# Side-chain substitutions in a minibinder against a Balneolales DUF3996 protein

A binder at this site had to cover β-strands rich in nonpolar side chains while also meeting the exposed backbone and acidic groups of the adjoining loops. The target was a DUF3996 domain-containing protein from Balneolales, possibly represented here by a single domain. Every structure and every gain, loss or tie described below was estimated by computation, not measured.

Target sequence: MKKLLLLLILTTFFAVSADAQGTQRSKGLGAIIGDPTGVSAALWTSSSNAFSAGAAWYLVGDSSLHLHVDYLFYRFDIIDVTKGDLPLYFGLGGRVRFDKEDKFGVRFPLGIAYHFENDPIELFLEIVPVLDLVPGTGISGNSGIGIRYYF

Starting binder sequence: HDDEKKKRKKERKAMVKLYKLVLDLFYATVKKIAKKGEIEAAILRLEEANYIQQEDKEKYEADDGDDKEDNLKFIAIIDSFFEKSNALIAELSQ

The 94-residue binder had three helices and faced the target mainly through the first two. Each mutant was made from the best design so far and compared with it.

## 1. A49R

Binder A49, in helix 2, only grazed target L125 and I145. Variant A49R behaved as a compromised binder in the prediction and was discarded. No reliable binding pose emerged. A long, charged side chain was probably hard to accommodate where a methyl group had faced nonpolar residues.

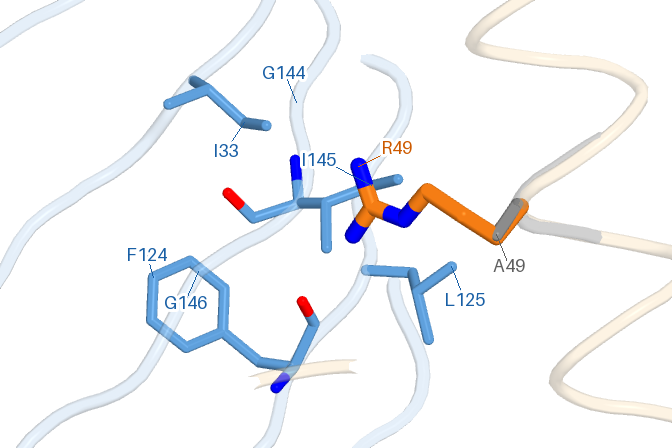
A49R overlaid on the earlier pose near target L125 and I145, with the old side chain gray, the new one orange and target residues blue. Dashes in these pictures mark polar contacts in a single prediction; the text goes by what most predictions agree on, which may be fewer bonds.

## 2. E48R

Binder E48, also in helix 2, made marginal contact with target I112 and L125. Seemingly, the E48R variant's predicted affinity was lower than that of the starting design, which was retained. The mutant could not be placed with confidence. Neither target residue offered arginine a charged partner, but the same was true for glutamate, so the contacts left the loss unexplained.

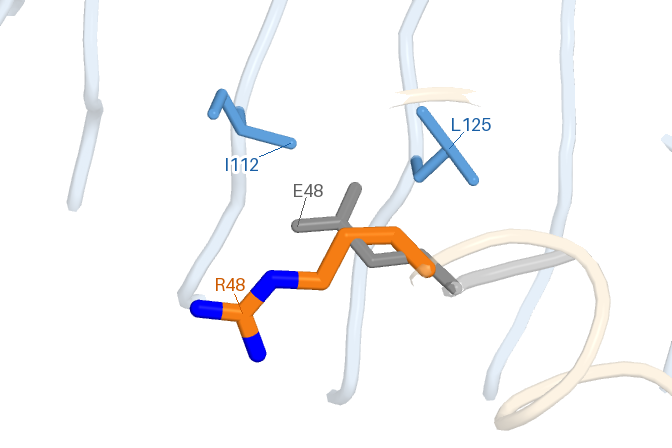
E48R with target I112 and L125.

## 3. L18I

Binder L18, in helix 1, rested against target G38. The L18I variant's computed affinity probably sank below that of the starting design, and leucine was kept. Its pose was uncertain. Because glycine has no side chain, this contact lay against the target backbone, where moving a branch closer to the helix may have spoiled the fit.

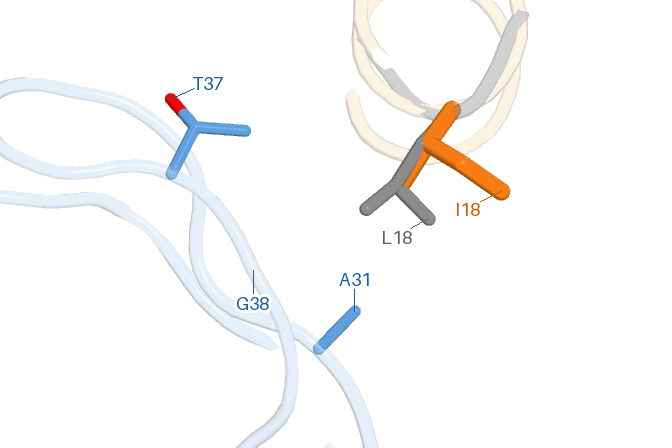
L18I overlaid on the earlier pose near target A31, T37 and G38.

## 4. R45L

Binder R45, in helix 2, lay against target I112. Variant R45L was predicted to behave as a greatly improved binder and became the best design so far.

The leucine contacted target L86 and Y114. Binder L44 took over the contact with target I112, binder Y51 reached target I127, and binder E38 added packing against target K83. Replacing a charge with a compact hydrophobic group likely let helix 2 settle onto this largely nonpolar surface.

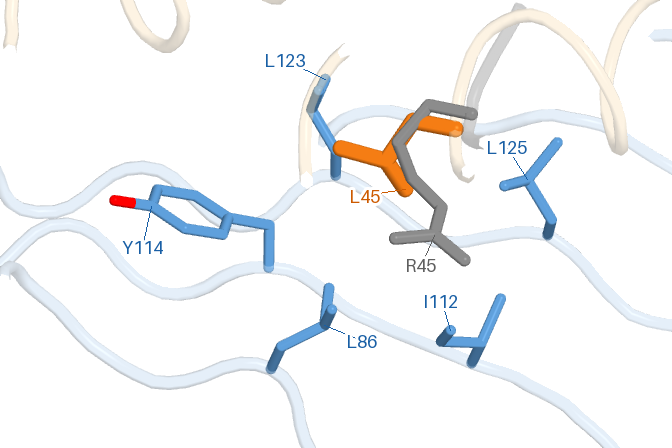
R45L with target L86, I112 and Y114.

## 5. L18F

On the R45L background, binder L18 still touched target G38. Seemingly, the L18F variant's modelled affinity was far lower than that of the best design so far, and the substitution was dropped.

Phenylalanine kept that contact and added target V39, A56 and W57, but the binder moved. Although binder A14, M15 and Y19 found new partners, M15 left target T37, and binder Y19 and V22 left target I33. The ring apparently won local contacts by displacing helix 1, again suggesting that shape mattered here.

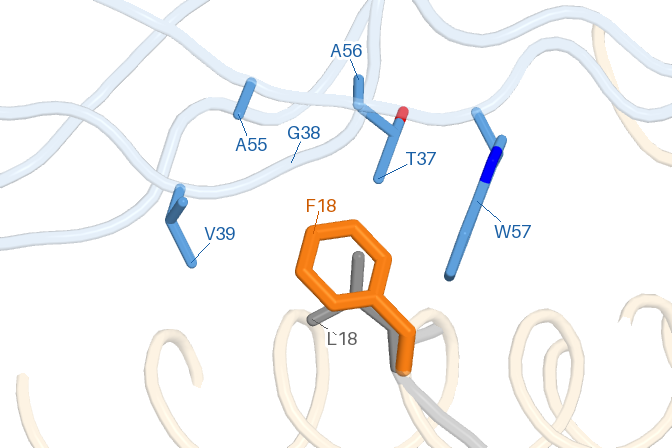
L18F with target G38, V39, A56 and W57, the old binder overlaid on the new pose.

## 6. Y60L

Binder Y60, in helix 2, packed against target loop residues L59 and V60. The Y60L variant's predicted affinity probably fell far below that of the best design so far, so tyrosine stayed.

Leucine touched the same residues, yet the pose changed. Helix 1 exchanged partners, with binder L18 moving from target G38 to W57 and binder Y19 from target I33 to T37. The broad aromatic ring may have maintained a spacing that leucine could not.

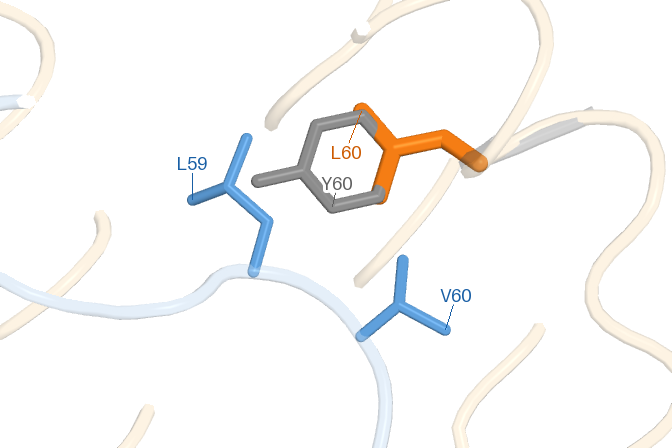
Y60L with target L59 and V60, the old binder overlaid on the new pose.

## 7. E38L

Binder E38, in the loop between helices 1 and 2, contacted target V81, T82 and K83. It hydrogen-bonded to the backbone of the latter two and also to the T82 side chain. Variant E38L behaved as a severely compromised binder in the model and was rejected. No dependable pose was found. A leucine side chain cannot accept hydrogen bonds, so the substitution likely removed a polar anchor.

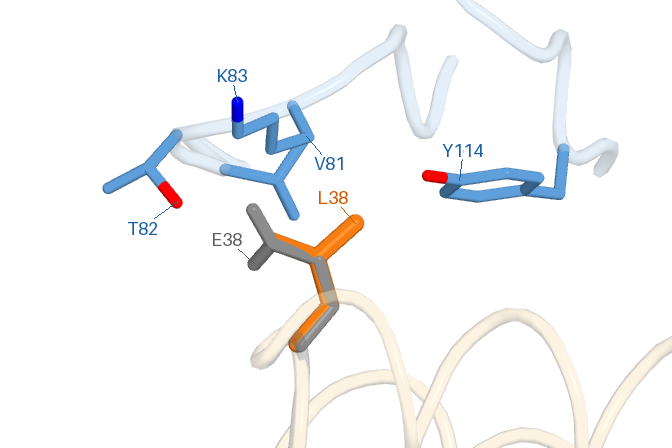
E38L overlaid on the earlier pose near target V81, T82 and K83.

## 8. L18I

Isoleucine again replaced binder L18, the neighbor of target G38, this time with R45L present. Seemingly, the variant's computed affinity was much lower than that of the best design so far, and it was set aside. Its placement was again unresolved, suggesting that the change in helix 2 had not relaxed the shape requirement in helix 1.

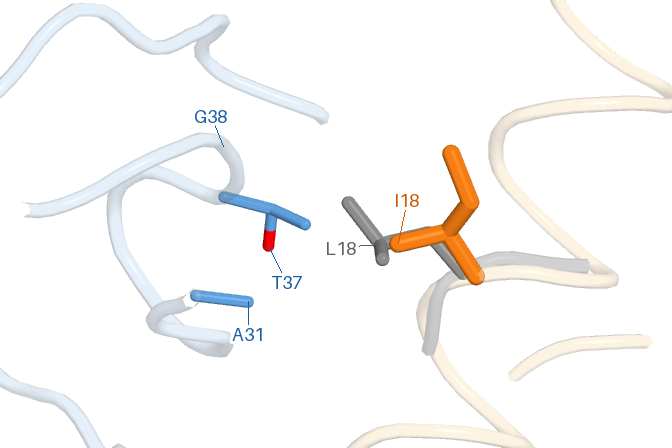
L18I overlaid on the R45L pose near target A31, T37 and G38.

## 9. A41V

Binder A41, in helix 2, brushed target V81 and L86. The A41V variant's predicted affinity probably dropped well below that of the best design so far, and alanine was retained. No convincing complex was obtained. Valine matched the nonpolar surroundings, but its added bulk may have crowded them, and its β-branching is less suited to a helix.

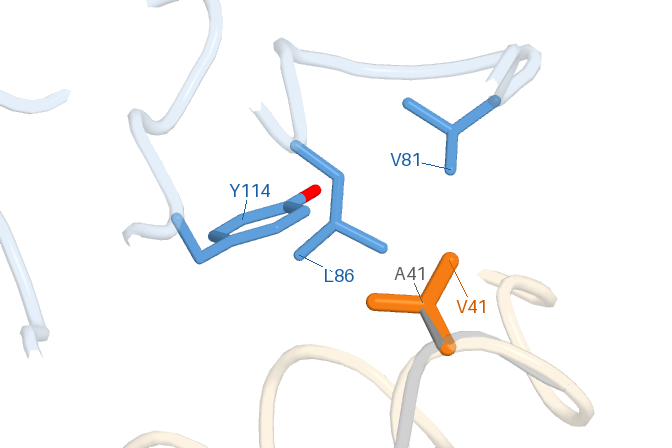
A41V overlaid on the earlier pose near target V81, L86 and Y114.

## 10. F26W

Binder F26, in helix 1, sat on target L123, L125 and I145. Variant F26W was predicted to behave as a binder roughly equivalent to the best design so far and was not carried forward.

Tryptophan kept these contacts and extended to target F124 and G146, while binder E48 gained packing on target L125. However, binder L44 lost target I112, binder Q53 lost target I145, and binder E38 lost its hydrogen bond to the target T82 side chain. The gains and losses plausibly cancelled.

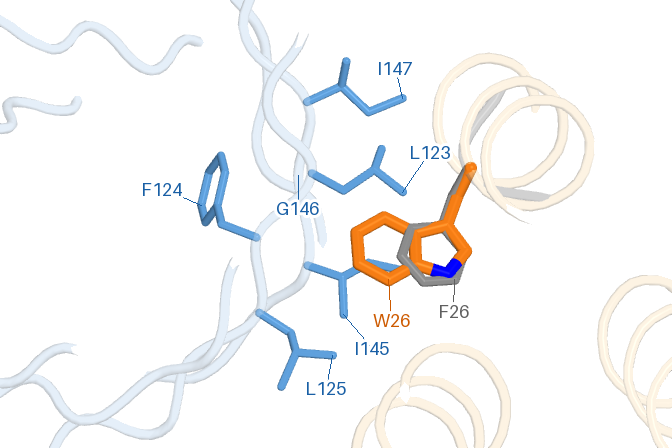
F26W with target L123, F124, L125, I145 and G146.

## 11. L44E

Binder L44, in helix 2, contacted target I112. Seemingly, the L44E variant's modelled affinity was far lower than that of the best design so far, so leucine remained.

Glutamate made no persistent target contact. Binder R8 gained a salt bridge to target D62, but binder R12 and M15 disengaged from target L59, and binder L18 from target G38. A carboxylate was probably a poor partner for isoleucine, although this did not directly explain the changes along helix 1.

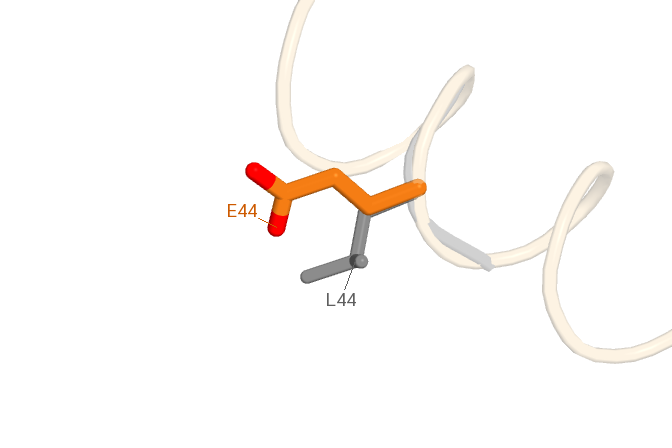
L44E, the old binder overlaid on the new pose, with no target residue near enough to draw.

## 12. L25I

Binder L25, in helix 1, leaned on target I147. The L25I variant's computed affinity probably sank far below that of the best design so far, and the substitution was abandoned. The model gave no trustworthy pose. Since the two residues are similarly hydrophobic, β-branching may have disturbed the helix or its fit against the strand.

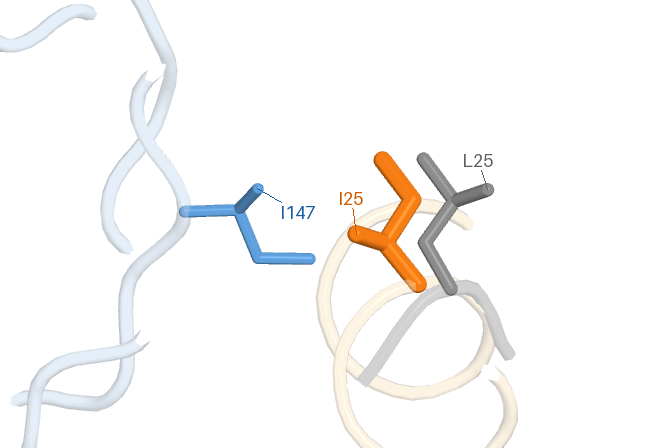
L25I overlaid on the earlier pose near target I147.

## 13. T29L

Binder T29, in helix 1, touched target F116 and L123. Variant T29L behaved as an improved binder in the prediction and, carrying R45L as well, became the best design so far.

Leucine preserved both contacts and reached target I147. Binder K59 gained packing on target D35, and binder D63 a hydrogen bond to the target G61 backbone. Binder M15 lost target T37, while binder K36 lost target F116 and a salt bridge to target D119. A longer, helix-favoring side chain without a hydroxyl likely suited this hydrophobic patch enough to outweigh those losses.

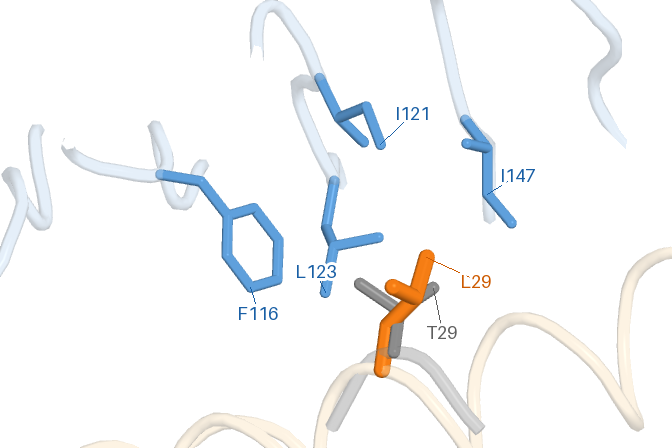
T29L with target F116, I121, L123 and I147.

## 14. A28S

Binder A28, in helix 1, had no lasting contact with the target. Seemingly, the A28S variant's predicted affinity was much lower than that of the best design so far, and alanine was kept.

Serine made no stable contact either, and the distant hydrogen bond from binder R8 to the target G61 backbone disappeared. Serine's weaker helix preference may have contributed, but the contacts did not account for so large an effect.

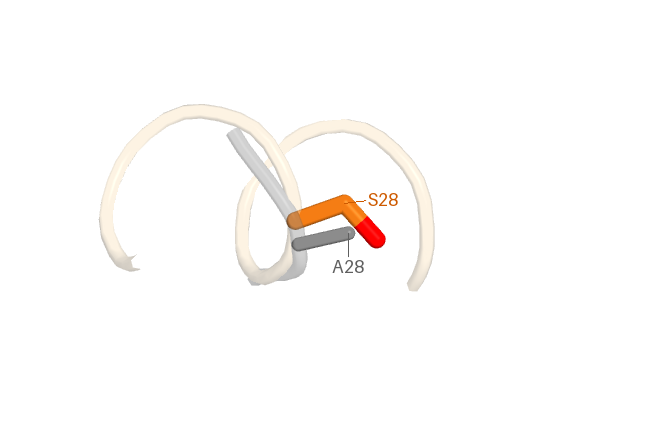
A28S, the old binder overlaid on the new pose, with no target residue near enough to draw.

## 15. Y60L

Binder Y60, still against target L59 and V60, was replaced with leucine on the T29L/R45L background. The variant's modelled affinity probably fell far below that of the best design so far, and it was not adopted.

Leucine only skimmed target V60, and the binder shifted. Binder F26 lost target L123 and L125, and binder E38 lost its packing on target K83. As before, the tyrosine seemed to support the orientation of the whole binder.

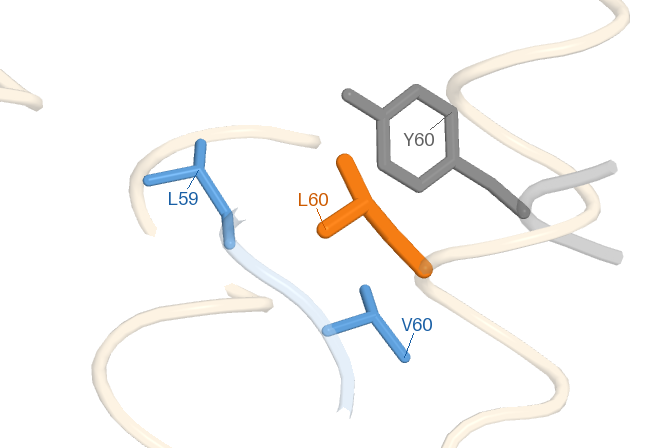
Y60L with target L59 and V60.

## The final design and what the target favored

The best design overall was T29L/R45L, which had a confidently modelled interface and was predicted to bind far better than the starting design.

Final binder sequence: HDDEKKKRKKERKAMVKLYKLVLDLFYALVKKIAKKGEIEAAILLLEEANYIQQEDKEKYEADDGDDKEDNLKFIAIIDSFFEKSNALIAELSQ

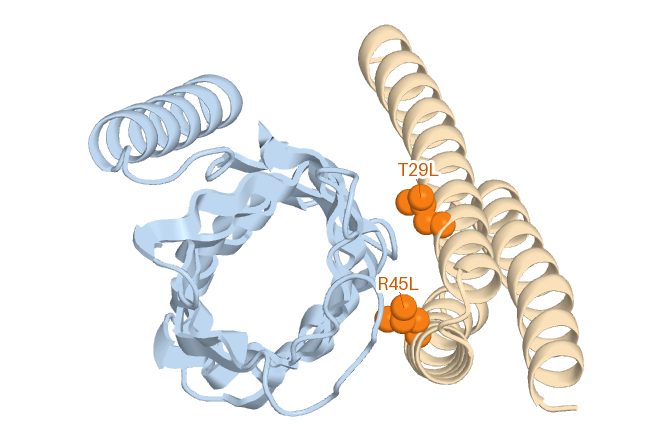
The final complex, with the target pale blue, the binder pale orange and the substituted side chains of T29L/R45L as orange spheres.

The predictions favored hydrophobic coverage of the target's nonpolar surface. Binder L25, F26 and L29 together covered target F116, L123, L125, I145 and I147, with tryptophan tolerated at position 26 but offering no advantage. Binder L44 and L45 covered target L86, I112 and Y114. Binder Y19, V22 and L23 met target I33, and binder I52 met target L125 and I145.

At the target's loops, the predictions favored glutamate at binder position 38 for hydrogen bonding to target T82 and K83, and tyrosine at binder position 60 against target L59 and V60. Backbone hydrogen bonds from binder R8, R12 and D63, and salt bridges from binder K32 and K59 to target D119 and D35, completed the rim, although none was tested by substitution.

The predictions disfavored introducing charge at binder positions 44 and 49, reversing it at 48, placing β-branched residues at 18, 25 or 41, and using phenylalanine at 18 or serine at 28. Added hydrophobicity appeared to help where a polar or charged residue faced a nonpolar patch, but not where it removed hydrogen bonds or altered an existing close fit.